The target was a DsrE/DsrF-like family protein from Pseudomonadota. Its binding site spanned several loops and the neighbouring helices and strands, mixing small nonpolar residues with basic side chains and accessible backbone groups.

Target sequence: MRFRTFAVAGLIAMASGTGAMPAGAKQSVISDFGAITSVEGAGERPDRSLRYRVLFSVTKAAATPDKINPSLEKVARFLNLLGADGVRPAPGDVVVIVHGPATPIVVDDAAYAKTTGNSMNPNLALIGALTRAGVSVRVCSQALVGNKIAPATVDKVVHVDVSALTTMASLQLRGWALIPD

The starting design was a 69-residue minibinder with two helices and a trailing loop: KKLTFDEQDAAIEKFYDEAFKALGEEMKKGNIDKYEENKLQDKYLLENEKKLAEANGEEFDEADSYFSQ

All structures and binding effects described here were predicted by computer, and none was measured in a laboratory.

The first step, E58D, shortened a binder loop residue that had no stable contact with the target. The mutation was predicted to be neutral and was not kept. Although the binder shifted, D58 found no partner either, which probably explained the indifference.

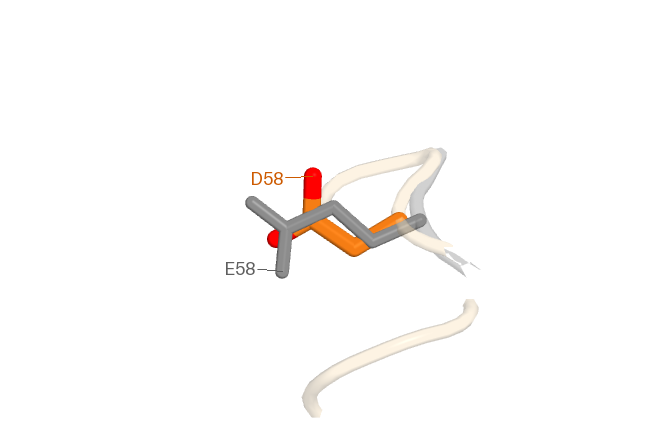
E58D, with the old binder overlaid on the new pose, the old side chain gray and the new one orange; target residues, blue in the close-ups, were too distant to draw. Each close-up shows one of several predicted models, with close polar atoms joined by dashes; some don't hold up in repeat predictions, and the text doesn't count them.

Next came E49R with E58Q. E49, on the second helix, only grazed target R2 and P91, while E58 was free. The pair ranked worse and was dropped. The model could not place this binder reliably, so no contacts could explain the result.

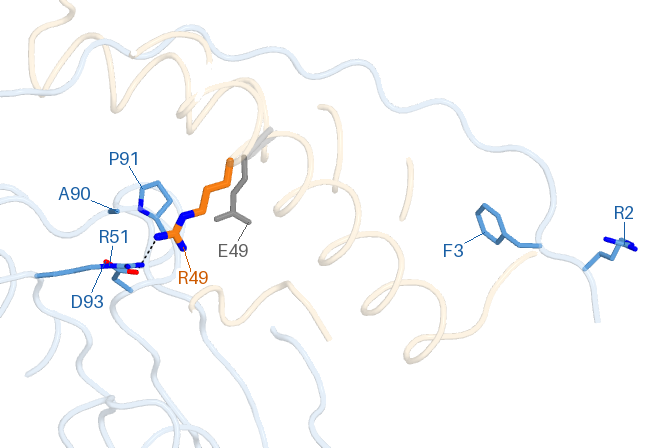
E49R near target R2, F3, R51, P91 and D93.

E58Q was then paired with F67M, replacing a loop phenylalanine that rested on target P91 and G92. This variant was inferior to the start by the score, and its placement was also uncertain. Losing the ring may have mattered, but E58Q, shared with the previous step, could not be excluded as the cause.

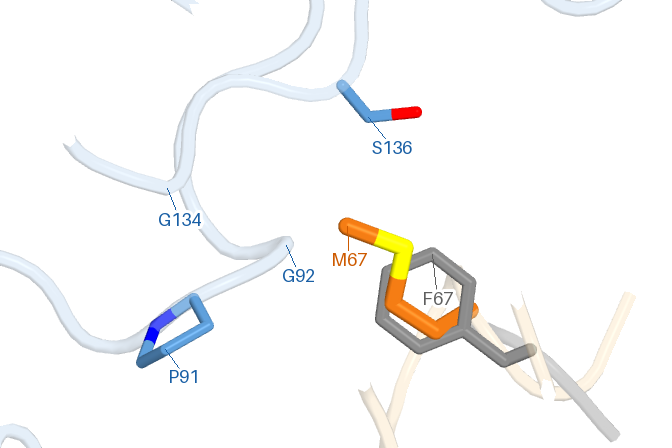
F67M beside target P91, G92, G134 and S136.

The fourth step combined E37Y and L52F on the second helix, where E37 had touched target K156 and L52 target F3. The modelled interaction became far stronger, making this the best design so far. In a shifted pose, Y37 still lay against target K156, and F52 covered target A90 and P91. Binder F5 also gained target G83 and V87. An aromatic ring plausibly suited the alanine and proline surface, though this step alone could not divide the credit.

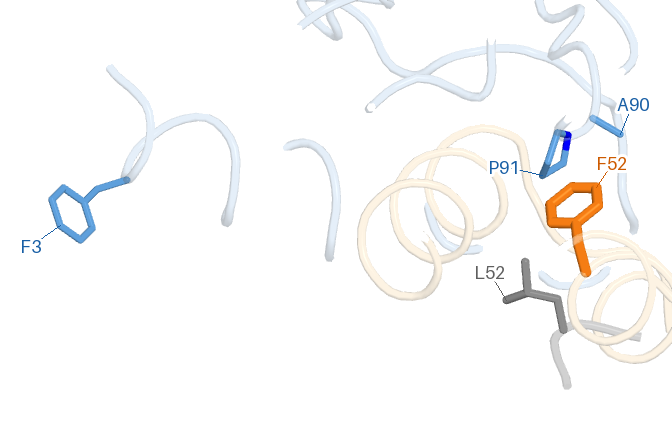
L52F with target F3, A90 and P91.

On that background, Y16F and N48A were tested together. Y16, on the first helix, had hydrogen-bonded to target T131 and leaned on T131 and R132, whereas N48 had no lasting partner. The design ranked better, and both mutations were carried forward. F16 now met target P91, R132 and G134, A48 reached P91 too, and binder F20 settled against target T131 and R132. Removing two polar groups may have allowed a closer nonpolar fit around the proline, outweighing the lost hydrogen bond.

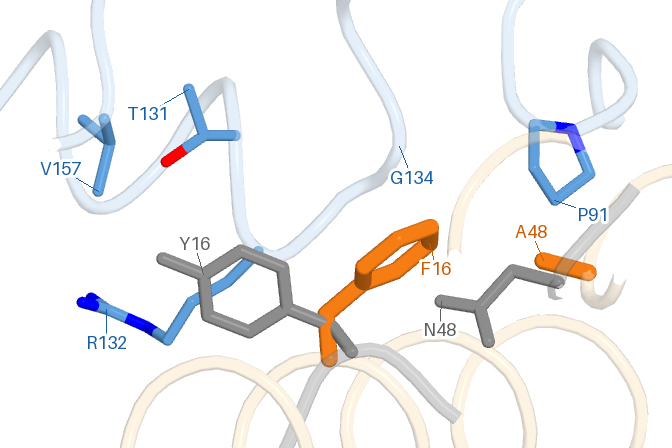
Y16F and N48A among target P91, T131, R132 and G134.

N38I exchanged an asparagine that hydrogen-bonded to the backbone of target K156 and V158 and touched H159. By the model, the variant was much less likely to bind, and it was discarded. I38 retained only the histidine contact, and nearby binder K34 lost its bonds to the backbone of target D155 and K156. An isoleucine side chain cannot form hydrogen bonds, so it probably disrupted a polar network along this loop.

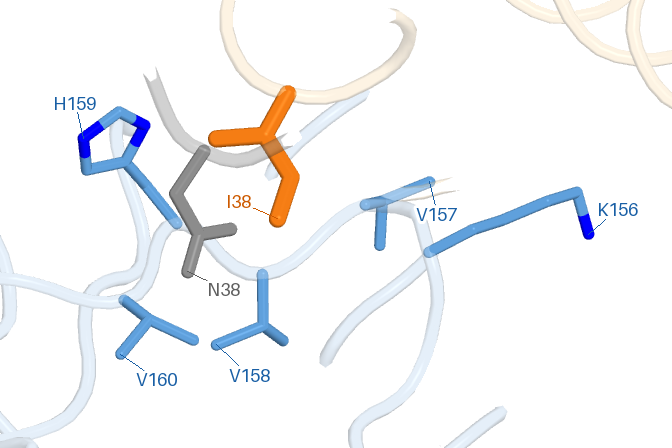
N38I alongside target K156, V157, V158 and H159.

The seventh step introduced F20M and Q41T. F20 had lain across target T131, R132 and V157, while Q41 had touched V157 and bonded to its backbone. The combination ranked far worse than the best design so far. M20 lost target R132, and T41 merely brushed the loop. Threonine was probably too short to make the bond, and methionine offered no flat face, but their separate costs were unknown.

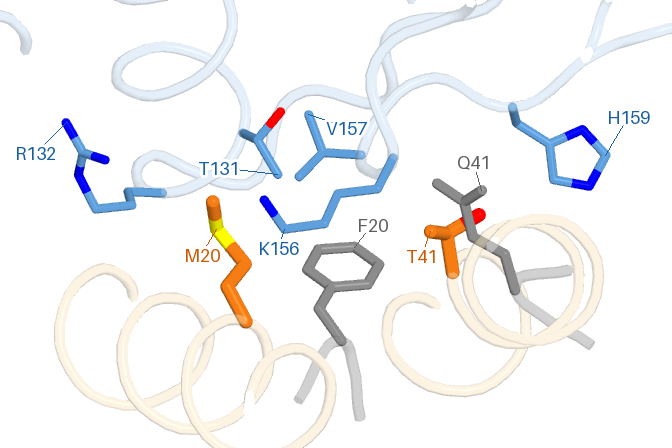
F20M and Q41T with target T131, R132, K156, V157 and H159.

F52L restored the starting leucine in place of a ring that by now contacted target R88, A90 and P91. The modelled interaction weakened, so F52 stayed. L52 reached only target P91. This single reversion showed that phenylalanine contributed in its own right, probably by covering more of the loop.

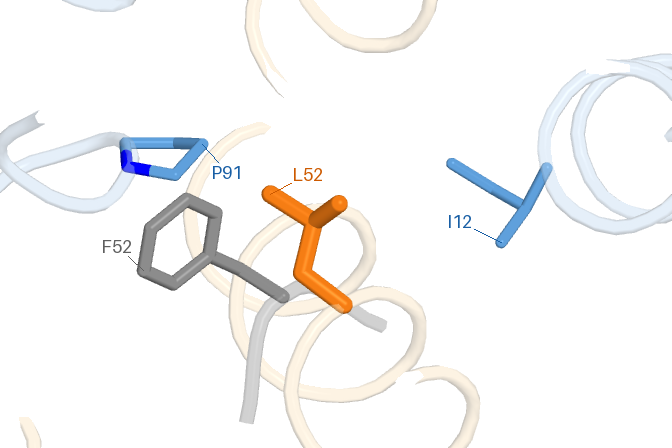
F52L near target I12 and P91, with the old binder overlaid on the new pose.

Two first-helix mutations followed, F5L and F16P. F5 had contacted target V29, G83, G86, V87 and R88, and F16 had sat against target P91, R132 and G134. The pair was predicted to be strongly deleterious and was rejected. L5 held part of its patch, but P16 had no persistent contact, and binder F20 lost target R132 and V157. Proline lacks the backbone NH needed for helical hydrogen bonding, making it the likelier culprit, although it was not tested alone.

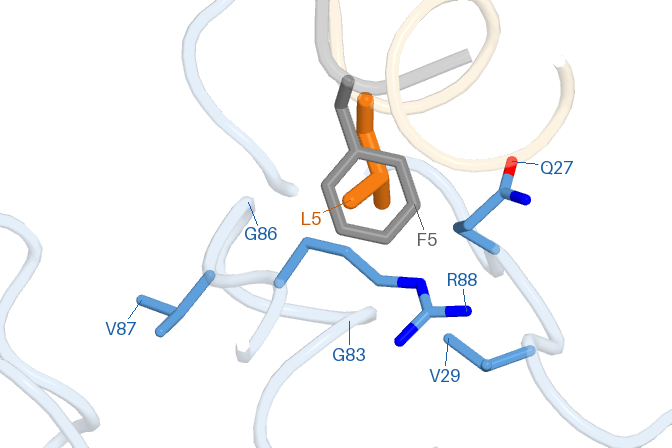
F5L among target Q27, V29, G83, G86, V87 and R88.

The tenth step was E49Y. In the best design so far, E49 formed salt bridges with target R51 and R53 but also sat near the negatively charged target D93. Tyrosine proved inferior by the score and was not retained. Y49 hydrogen-bonded to target R88 and the R132 backbone and touched P91 and A133. Meanwhile, binder I12 lost target R88 and A133, and F16 lost target P91. The bulky ring apparently competed for surface that the first helix already occupied.

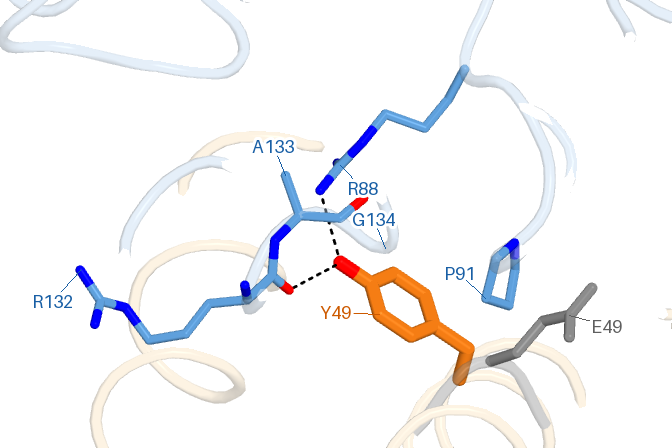
E49Y with target R88, P91, R132 and A133, the old binder superimposed on the new pose.

I12T put a smaller, more polar residue where isoleucine had touched target R88, P91 and A133. The ranking hardly moved, and I12 remained. T12 gave up the proline but preserved the other contacts, suggesting that its similarly branched side chain filled enough of the space.

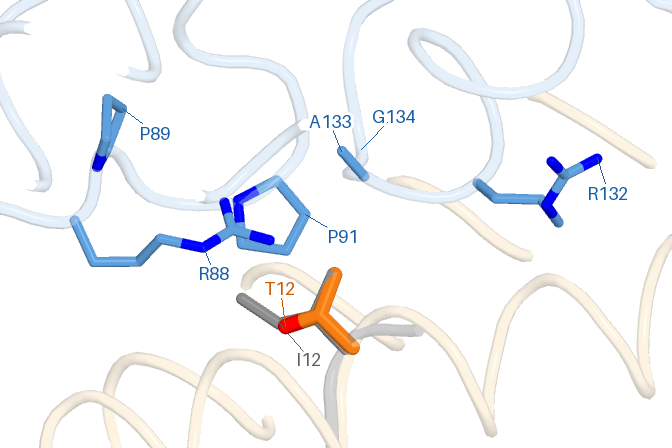
I12T beside target R88, P91 and A133.

In the trailing loop, Y66E replaced a ring lying against target L171 and W176. The model judged this design less likely to bind, so tyrosine was kept. E66 still touched target L171 and gained a salt bridge with R174, but lost W176. Binder K34 and N38 also lost hydrogen bonds to the target backbone as the pose moved. The new charge pair seemingly did not repay those losses.

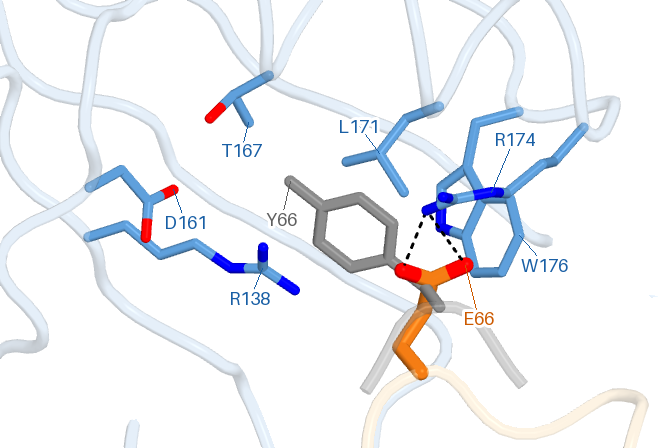
E66 replacing Y66 near target L171, R174 and W176.

F5A and D9W together altered the ring on the target patch around V87 and the aspartate that formed a salt bridge with target R88. The modelled interaction grew much weaker, and neither was adopted. A5 only skimmed target A20 and M21, while W9 spread along target R88 to P91. Binder I12 and F16 lost contacts in that same area. Removing bulk at one position and adding it at the other probably displaced the helix.

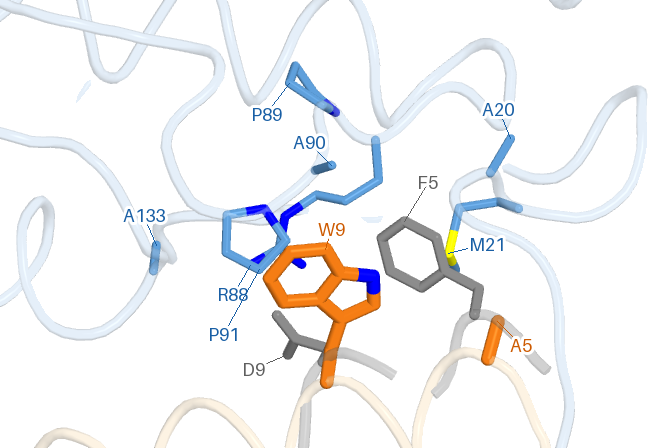
F5A and D9W with target A20, M21 and R88 to P91, the old binder overlaid on the new pose.

The fourteenth step revisited F5L, this time with Q69D. F5 still occupied the patch around target V87, and the terminal Q69 had no regular partner. The pair was predicted to be neutral, leaving the best design so far unchanged. L5 touched only target G86 and D69 stayed free, but a new salt bridge between binder E13 and target R132 may have compensated. This tolerance of leucine supported the earlier suspicion of F16P.

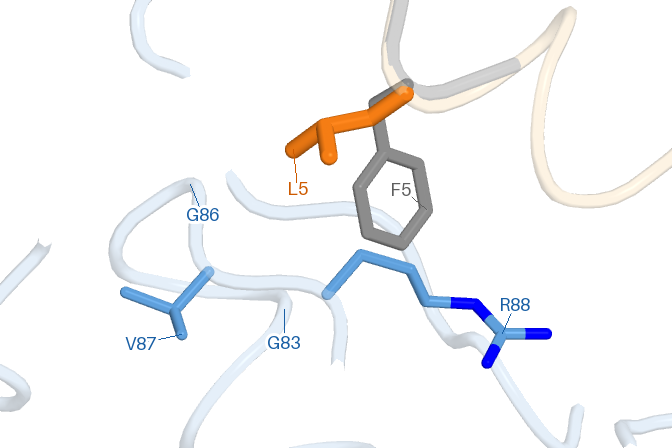
F5L beside target G83, G86, V87 and R88, the old binder superimposed on the new pose.

E49Q removed the charge from the glutamate that paired with target R51 and R53 close to D93. It was superior by the score and became the best design so far. Q49 rested on target P91 and hydrogen-bonded to its backbone. Binder Q41 and D42 gained contact with target H159, and binder L45 with target G92. Glutamine plausibly escaped repulsion from the aspartate and supplied a hydrogen-bond donor without the bulk of tyrosine or arginine.

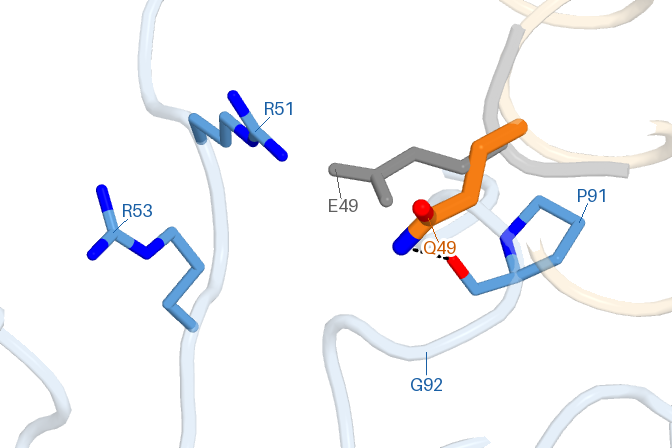
E49Q with target R51, R53, P91 and G92.

Q41N and F52W were applied to that design. Q41 had bonded to the backbone of target V157 and touched V157 and H159, while F52 had covered target A90 and P91. The variant ranked worse and was set aside. N41 bonded to the backbone of target K156 and V157 but lost H159, and W52 gained no new partners. Binder K34 also traded its contacts with target V154 and D155 for others. The shorter amide may have disturbed the polar network, though the larger ring could have contributed too.

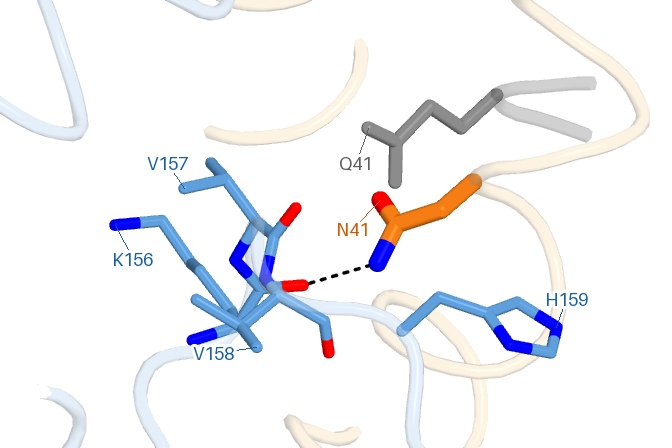
Q41N alongside target K156, V157, V158 and H159.

The best design overall carried Y16F, E37Y, N48A, E49Q and L52F. It ranked far better than the start, and its interface was predicted with confidence.

Final sequence: KKLTFDEQDAAIEKFFDEAFKALGEEMKKGNIDKYEYNKLQDKYLLEAQKKFAEANGEEFDEADSYFSQ

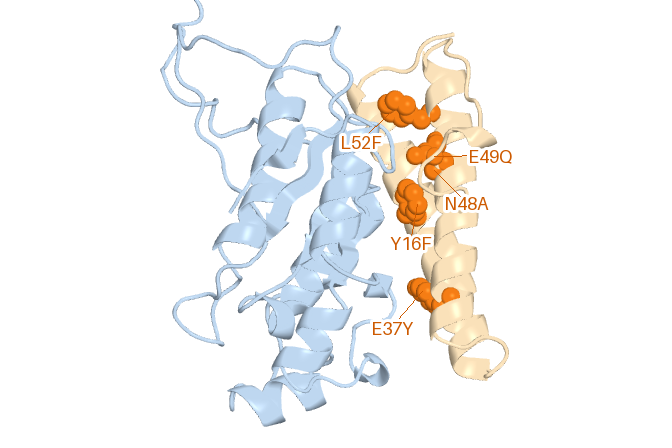
The final complex, with the target pale blue, the binder pale orange and side chains that differed from the start as orange spheres.

The predictions favored a nonpolar cluster around target P91, built from binder I12, F16, L45, A48 and F52, with F20 extending it toward target R132 and V157. Phenylalanine outperformed leucine at binder position 52, and a neutral amide suited position 49. Along target V154 to H159, they favored polar side chains able to reach the backbone, namely binder K34, N38 and Q41, flanked by Y37 and D42. At the edges, binder F5 lay against target V87, D9 paired with target R88, and Y66 rested on target L171.

Binder positions 5, 12, 58 and 69 tolerated modest changes. The model disfavored isoleucine at 38, tyrosine at 49 and glutamate at 66, as did, less conclusively, paired mutations that put proline in the first helix, shortened Q41 or placed tryptophan at 9. New contacts tended not to help the predicted binding when they displaced the cluster around the target's proline or broke up the hydrogen bonds to its backbone.